# Mutations in a minibinder against a Salibaculum response regulatory domain-containing protein

The target was a response regulatory domain-containing protein from Salibaculum.

Target sequence: MFNVFDGPDAKCIILSSRPFVLDSLRDLLEQNEAELVQVTDYTALDRTLRCDPEVNFVIIDLDSFDSVISQFESLSRMRVAHCDRPTILLSEEFETDEFGTHRKMLGDISLRVPVLHASLEIALLQAPVNNLEWRKHLDAVPSAPDLAQSAQHEAIGYMHA

Starting binder sequence: NVEELRDIVEIFIKKLIRYLKRRARRSDPEDREVLRLEIKRLKIILKRLRRFKDEEDLRELKEYLGQVLERYKDTKDPEYKEIVEFYRENE

A model of the two together, with the target as the first chain:
């Protein structure tokens, strides 16, 4: 398990309701001595993040929900409220793994499902670096309406990609 | 073939680290901090390169390195151009 801070092992929370994603990701994380805690909705995610400062990675299985627009509103709120938690997006709809800040309003990394071992290892190393850029972006953004507009634009791009 | 690809990726990582170090020296303190984090991560990957055991893993790593190179592109820098040429020659 790698992280930028050379601190304790990663403790990951995943928002997913799909057993095969959970099982495969659990196997990969255990090989890297990482803990994995599951939640199934954004309310439980928010509660857990508020109560447990040791969770240092958030993983979102975007394919767990039917309502893409409503999900992205919840996700964007989480990204602001818990801006210090590196976030990895998962979807079968992603064409390629994206390790840059292309979707910064929604997450720090985007990985295709099924997740490659190499991709997860790289993501755990890269997400904290991308998260630093996200936090810097938040300091520069003047208002909540501007953030919502940007998040909506990035969500629309995902739907058409 | 896997060992050959691993050797190529190793060289690519080393070239990228050198380039990013040079760029960090001429960057503002805020940008330098981000670059130092990128370099640290690349050094960890280099140290643990053997964990990428098959061609699929190594090609994914190469793709990631290409994304890092693109993020820090500088078309006027001869070192950047050299690295881009190396990347393209070893597809």
């Amino acid at each position: 398990m790698f992280n930028v801070f050379d601190g304790p092992d990663a403790k990951c929370i995943i928002l997913s309701s799909r057993p095969f994603v959970l099982d495969s990701l659990r196997d990969l994380l255990e090989q890297n001595e990482a803990e994995l805690v599951q939640v199934t909705d954004y309310t439980a995610l928010d509660r857990t993040l508020r109560c447990d400062p040791e969770v240092n990675f958030v993983i979102i299985d975007l394919d767990s929900f039917d309502s893409v627009i409503s999900q992205f509103e919840s996700l964007s709120r989480m990204r602001v409220a818990h801006c210090d938690r590196p976030t990895i997006l998962l979807s079968e709809e992603f064409e390629t793994d994206e390790f840059g800040t292309h979707r910064k309003m929604l997450g720090d990394i985007s990985l295709r499902v099924p997740v490659l071992h190499a991709s997860l290892e790289i993501a755990l190393l890269q997400a904290p670096v991308n998260n630093l850029e996200w936090r810097k972006h938040l300091d520069a953004v003047p208002s909540a309406p501007d953030l919502a507009q940007s998040a909506q634009h990035e969500a629309i791009g995902y739907m058409h990609a | 073939n896997v060992e050959e690809l691993r050797d190529i990726v190793e060289i690519f990582i080393k070239k990228l680290i050198r380039y990013l170090k040079r760029r960090a020296r001429r960057s503002d303190p805020e940008d330098r901090e981000v670059l130092r984090l990128e370099i640290k991560r690349l050094k960890i990957i280099l140290k643990r390169l053997r964990r990428f055991k098959d061609e699929e893993d190594l090609r994914e790593l190469k793709e990631y390195l290409g994304q890092v190179l693109e993020r820090y592109k500088d078309t006027k820098d001869p070192e950047y151009k050299e690295i881009v040429e190396f990347y393209r020659e070893n597809e």

All structures were computer models, and all effects on binding were predicted from them rather than measured.

## Design 1: R51K

In the starting binder, which served as the first reference, R51 on helix 2 formed a hydrogen bond with target N32 and a salt bridge with target E121. In the prediction, the R51K mutant looked like a large step backward. Lysine held no stable contact with the target. It retained the positive charge but probably could not replace arginine's longer reach and branched set of hydrogen-bond donors.

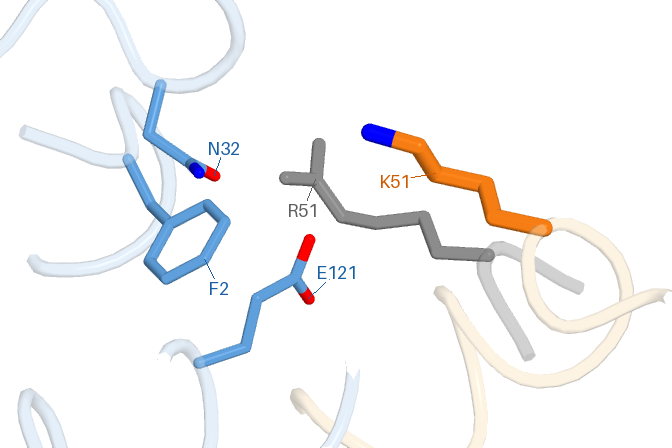
R51K near target F2, N32 and E121, with the old side chain in gray, the new one in orange and target residues in blue. The close-ups each come from a single predicted structure, whose polar contacts are dashed; the description keeps to bonds found in a majority of the models.

## Design 2: Y64W

Binder Y64, on helix 3, lay against target F99, I122 and Q126 and hydrogen-bonded to Q126. Y64W seemed to diminish predicted affinity. Tryptophan stayed against F99 and I122 but did not engage Q126, and helix 2 lost contacts with target V129, E133 and K136. The larger ring may have shifted how this binder sat.

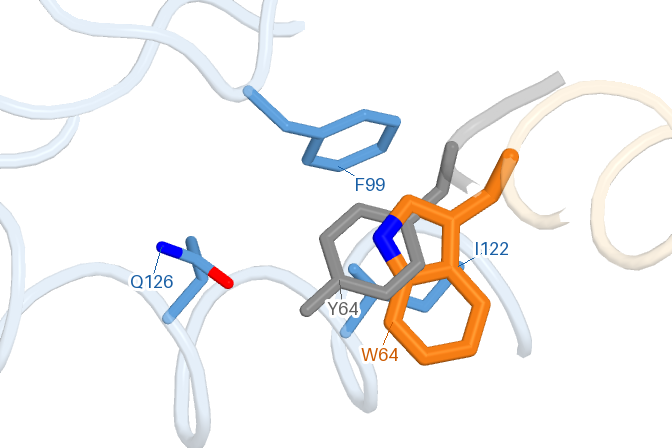
Y64W with target F99, I122 and Q126.

## Design 3: V34I

Binder V34, on helix 2, rested against target E133. Relative to the reference, V34I was computed to bind better. Isoleucine touched target L132 and K136 as well as E133, although binder E30 loosened its contact with K136. The extra carbon probably let it cover more of the leucine and the aliphatic stems of the charged residues. The V34I binder became the reference.

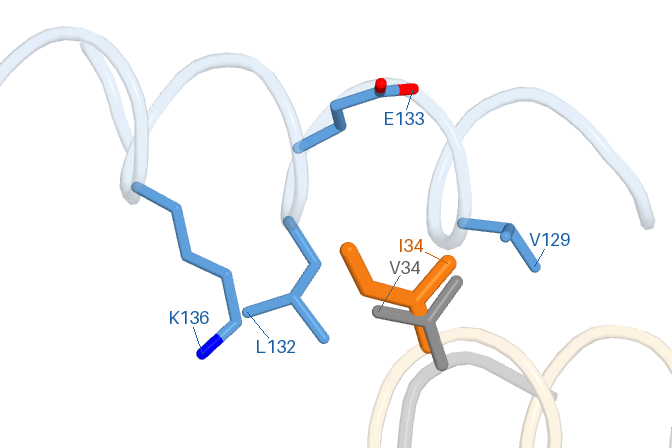
V34I with target V129, L132, E133 and K136.

## Design 4: E30D/Y64W

In the reference, binder E30 on helix 2 only grazed target K136, while Y64 contacted target F99, I122 and Q126. The binder with E30D/Y64W was predicted to underperform the reference by a wide margin. D30 also grazed K136, and W64 kept F99, I122 and the hydrogen bond to Q126. Elsewhere, binder I34 lost target K136, and binder F52 moved from target I122 toward H117 and E121. This design alone could not separate the two mutations' effects.

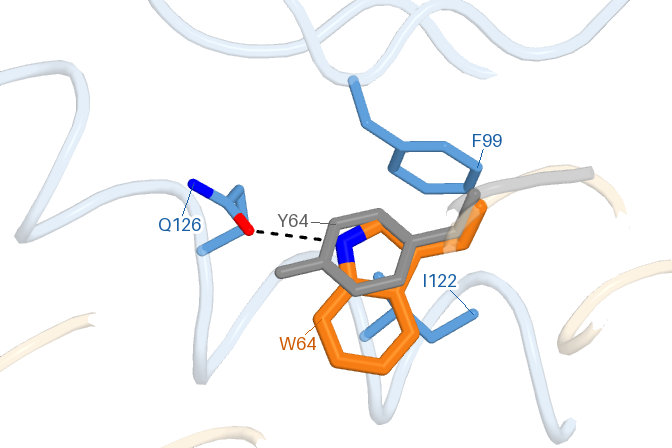
Y64W, from the E30D/Y64W design, with target F99, I122 and Q126.

## Design 5: R48Y

Binder R48, on helix 2, formed a salt bridge with target D6. According to the prediction, R48Y made the binder much worse at holding the target. The variant could not be placed reliably, so its contacts were unknown. Removing a positive charge opposite an aspartate was a plausible cause, as was adding a rigid ring.

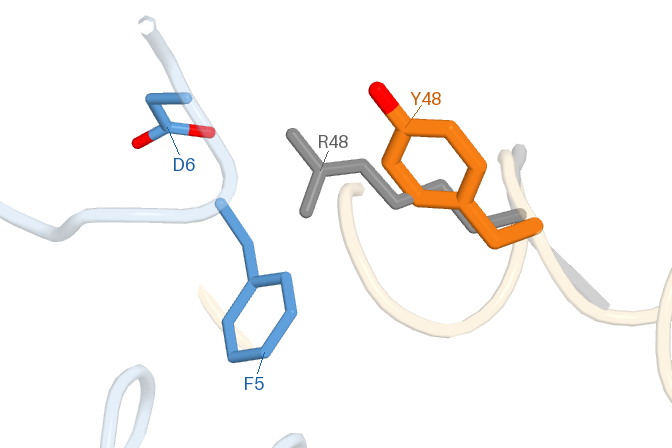
R48Y laid onto the reference pose, with target F5 and D6.

## Design 6: Y64W

Tryptophan was next introduced alone into the V34I reference, replacing the tyrosine that met target F99, I122 and Q126. Variant Y64W behaved in the model as a severely compromised binder. W64 kept F99, I122 and the hydrogen bond to Q126, but binder E33, I34 and F52 lost target L132, K136 and I122, respectively. The cost may have lain in accommodating the ring in this background. E30D was evidently not needed for a large loss.

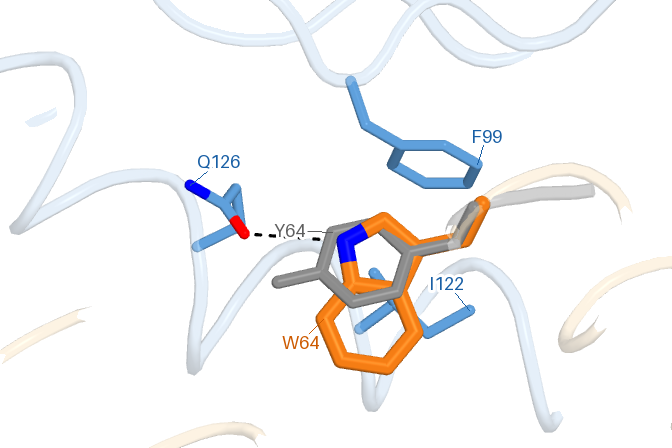
Y64W with target F99, I122 and Q126.

## Design 7: R51K

In the V34I reference, binder R51 still bridged target N32 and E121. The R51K mutant looked like a step backward in predicted binding. Lysine merely brushed target F2, H117 and E121. Binder R48 gained a salt bridge with E121, which apparently did not compensate. The result again suggested that this site needed arginine's geometry as well as its charge.

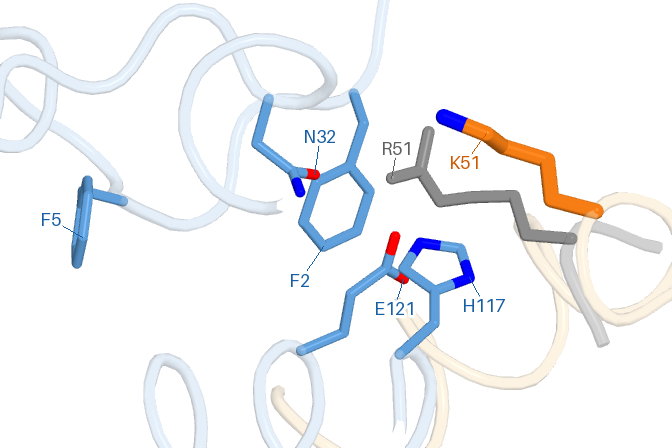
R51K with target F2, F5, N32, H117 and E121.

## Design 8: E30Y/Y64M

Binder E30 lay just within reach of target K136, and Y64 sat against target F99 and I122 while hydrogen-bonding to Q126. E30Y/Y64M seemed to diminish modelled affinity sharply. No dependable binding arrangement emerged. Methionine offered neither a ring nor a good hydrogen-bonding group, which may have mattered, but a contribution from Y30 could not be excluded.

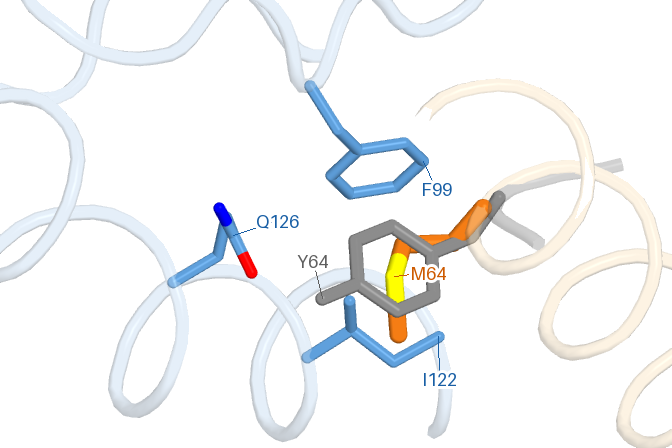
Y64M, from the E30Y/Y64M design, with target F99, I122 and Q126.

## Design 9: L61I

Binder L61, on helix 3, contacted target I122. Against the reference, L61I was computed to bind far worse. Isoleucine touched target A118 instead, and binder E33 and I34 lost their contacts with target L132, E133 and K136. Leucine and isoleucine are equal in size, so shape was the likely problem: branching nearer the backbone may have altered how the helices sat on the target.

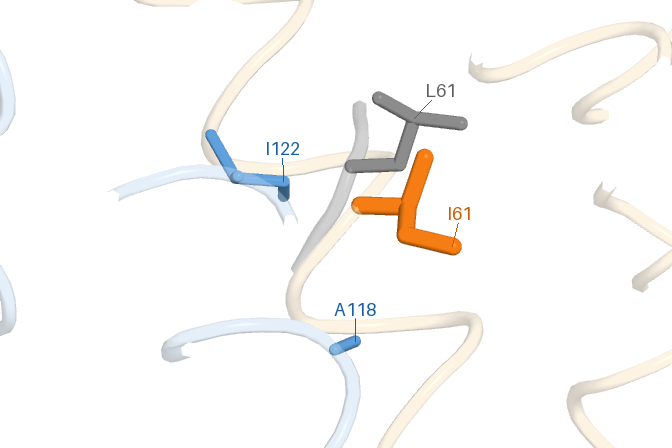
L61I with target A118 and I122.

## Design 10: E60S

Binder E60, on helix 3, lay against target D97, F99, L116 and S119, with a salt bridge to R112 and a hydrogen bond to S119. It also placed its negative charge near that of D97. The binder with E60S was predicted to underperform the reference. Serine preserved only the bond to S119. Any relief from repulsion was probably outweighed by the lost salt bridge and packing.

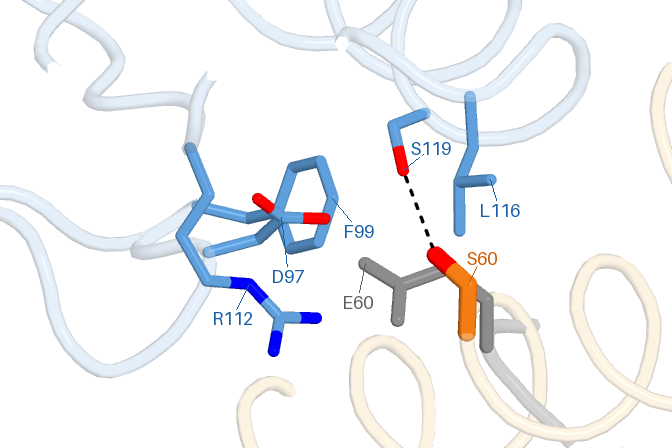
E60S with target D97, F99, R112, L116 and S119.

## Design 11: R51H/E60Y

Binder R51 linked target N32 and E121, while E60 paired with target R112 and lay among D97, F99, L116 and S119. According to the prediction, R51H/E60Y made the binder worse at holding the target. H51 made no lasting contact. Y60 hydrogen-bonded to target D97 and touched F99, A118, S119 and I122, but did not engage R112. Both positions had lost a salt bridge, a plausible cost that could not be apportioned between them.

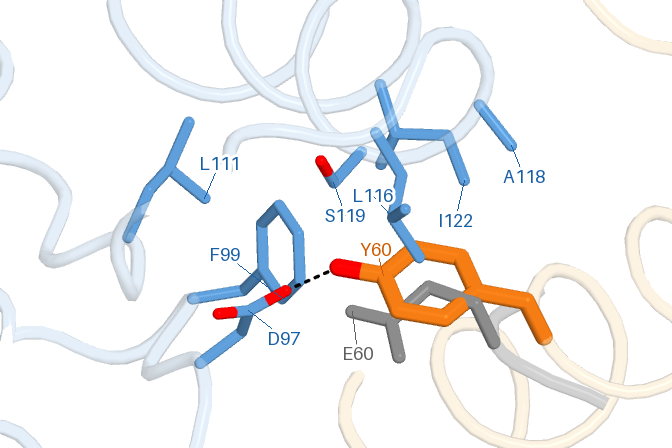
E60Y, from the R51H/E60Y design, with target D97, F99, L111, L116, A118, S119 and I122.

## Design 12: F52V

Binder F52, in the loop between helices 2 and 3, rested on target A118 and I122. Variant F52V behaved in the model as a greatly compromised binder. Valine contacted target F2 instead of either residue. It was probably too short to cover the nonpolar patch beneath the ring.

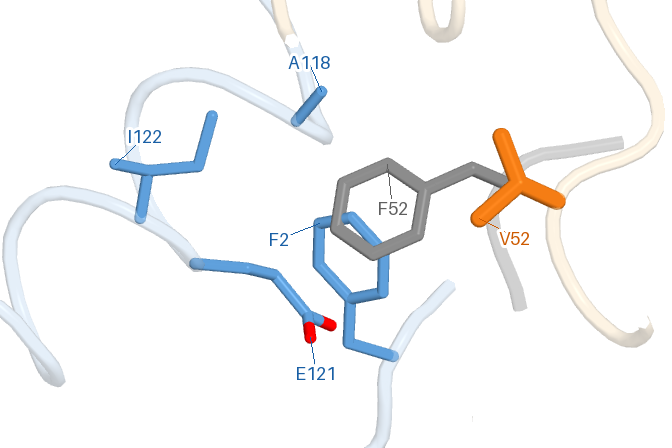
F52V with target F2, A118, E121 and I122.

## Design 13: D57Y

Binder D57, on helix 3, touched target A118. In the prediction, the D57Y mutant looked like a step backward. Tyrosine kept A118 and added target H117, but binder F52 lost A118 and I122, and binder E56 lost target L116. The new ring may have displaced its neighbors, costing more than it contributed.

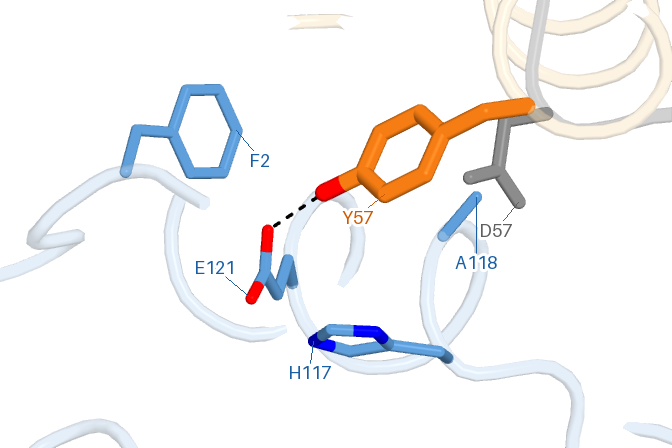
D57Y with target F2, H117, A118 and E121.

## Design 14: F52L

Leucine was substituted for binder F52, the loop residue covering target A118 and I122. F52L seemed to diminish predicted affinity greatly. The model left the binder's position uncertain. Together with F52V, this suggested that hydrophobicity alone was insufficient and that the broad, flat ring mattered.

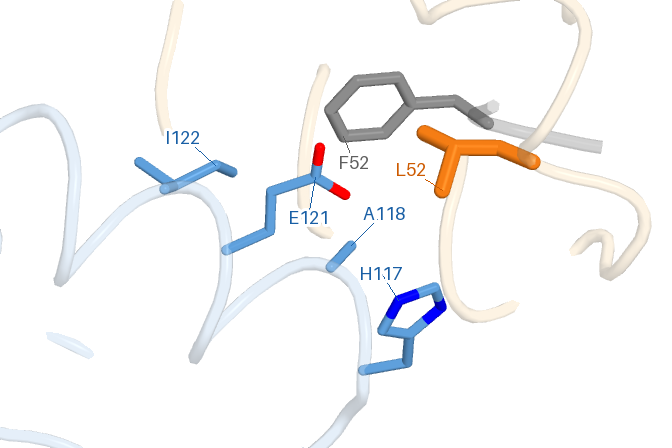
F52L with target H117, A118, E121 and I122.

## Design 15: Y64E

Binder Y64 combined nonpolar contact with target F99 and I122 and a hydrogen bond to Q126. Compared with the reference, Y64E was computed to bind far worse. No trustworthy model of the complex resulted. Glutamate probably fared poorly because it removed the ring and placed a charge against a hydrophobic surface.

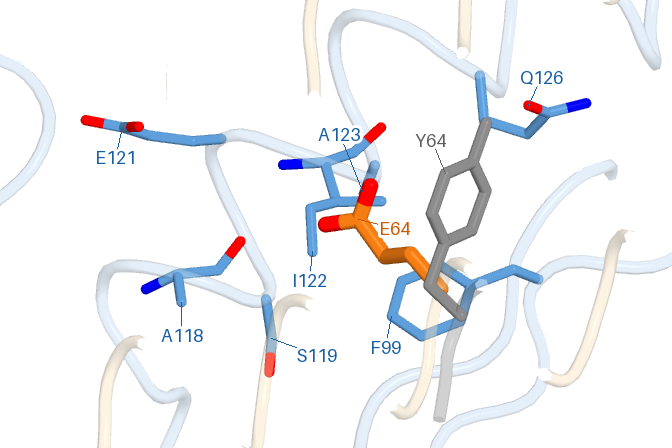
Y64E laid onto the reference pose, with main target neighbors F99, I122 and Q126.

## Design 16: R48F

Phenylalanine replaced binder R48, the salt-bridge partner of target D6. The binder with R48F was predicted to fall far short of the reference. As with R48Y, its placement was unresolved. The similar results with and without a hydroxyl pointed to the lost charge or the ring itself.

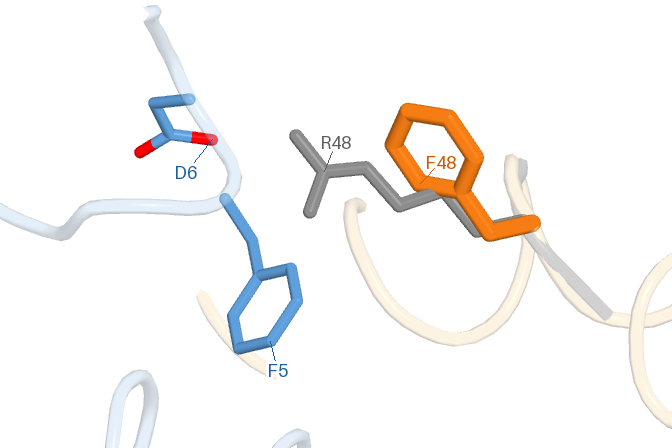
R48F laid onto the reference pose, with target F5 and D6.

## Design 17: R41N/Y64W

Binder R41, on helix 2, lay against target L125 and hydrogen-bonded to its backbone, while Y64 met target F99, I122 and Q126. According to the prediction, R41N/Y64W made the binder better at holding the target. N41 retained both interactions with L125, and W64 kept F99, I122 and the bond to Q126. Binder D57 gained a hydrogen bond to the backbone of target A118, while I34 lost target K136 and F52 lost target I122.

These shifts had also appeared in design 6, so they did not explain the gain. The two designs differed only by R41N, which therefore made the difference when W64 was present, perhaps because the shorter side chain let the binder settle more easily. R41N was not tested alone. Both mutations joined V34I in the new reference.

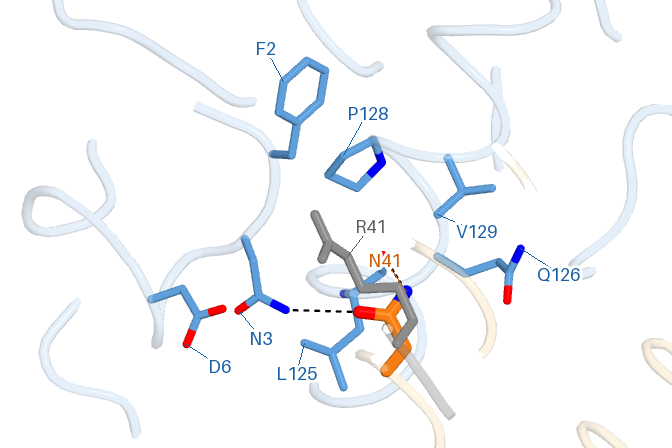
R41N, from the R41N/Y64W design, with nearby target residues including D6, L125, Q126 and V129.

## Design 18: I34Y

In the new reference, binder I34 contacted target E133. Variant I34Y behaved in the model as a binder about equivalent to the reference. Tyrosine reached target L132 as well, while binder E60 lost its hydrogen bond to target S119. The site apparently had room for a ring without a net benefit, and I34 was retained.

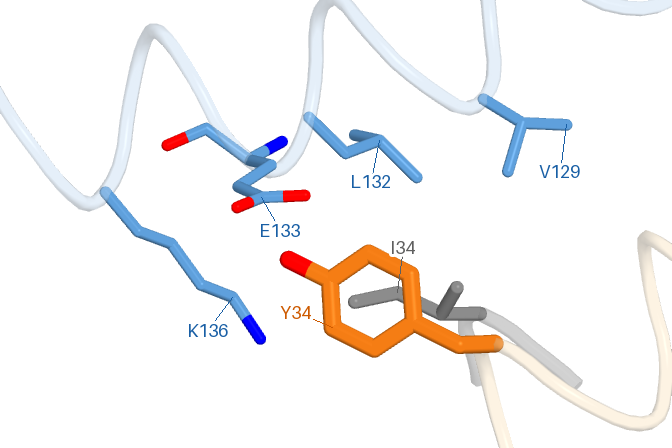
I34Y with target V129, L132, E133 and K136.

## Final design: V34I/R41N/Y64W

Design 17 was the best overall. It had a confidently modelled interface and was predicted to bind far better than the starting binder.

Final binder sequence: NVEELRDIVEIFIKKLIRYLKRRARRSDPEDREILRLEIKNLKIILKRLRRFKDEEDLRELKEWLGQVLERYKDTKDPEYKEIVEFYRENE

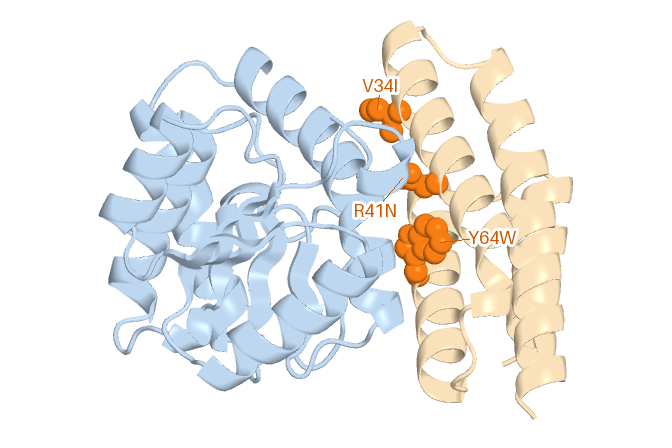
The final complex, with the target in pale blue, the binder in pale orange and the side chains changed from the start as orange spheres.

## What the predictions favored

The predictions favored close nonpolar coverage of target F99, A118 and I122, using phenylalanine at binder position 52, leucine at 61 and an aromatic ring at 64 that could hydrogen-bond to target Q126. Tryptophan at 64 was favored only alongside N41. Along helix 2, binder N41, I44 and I45 covered target L125, and position 34 favored isoleucine over valine near target E133, with tyrosine tolerated.

Among polar residues, the models favored glutamate at 60, paired with target R112 and S119, and arginines at 48 and 51, although neither arginine was among the final model's steady contacts. Binder E38, K40, Q67 and R71 made polar contacts with target Q126, D6, the D97/F99 backbone and N130/E133, respectively, but were never varied.

The changes to avoid, by these predictions, were smaller aliphatic residues at 52, isoleucine at 61, glutamate at 64, serine at 60, lysine at 51 and aromatic rings at 48 or 57. Even conservative substitutions could be costly, and the effect of a large side chain could depend on another position in the binder.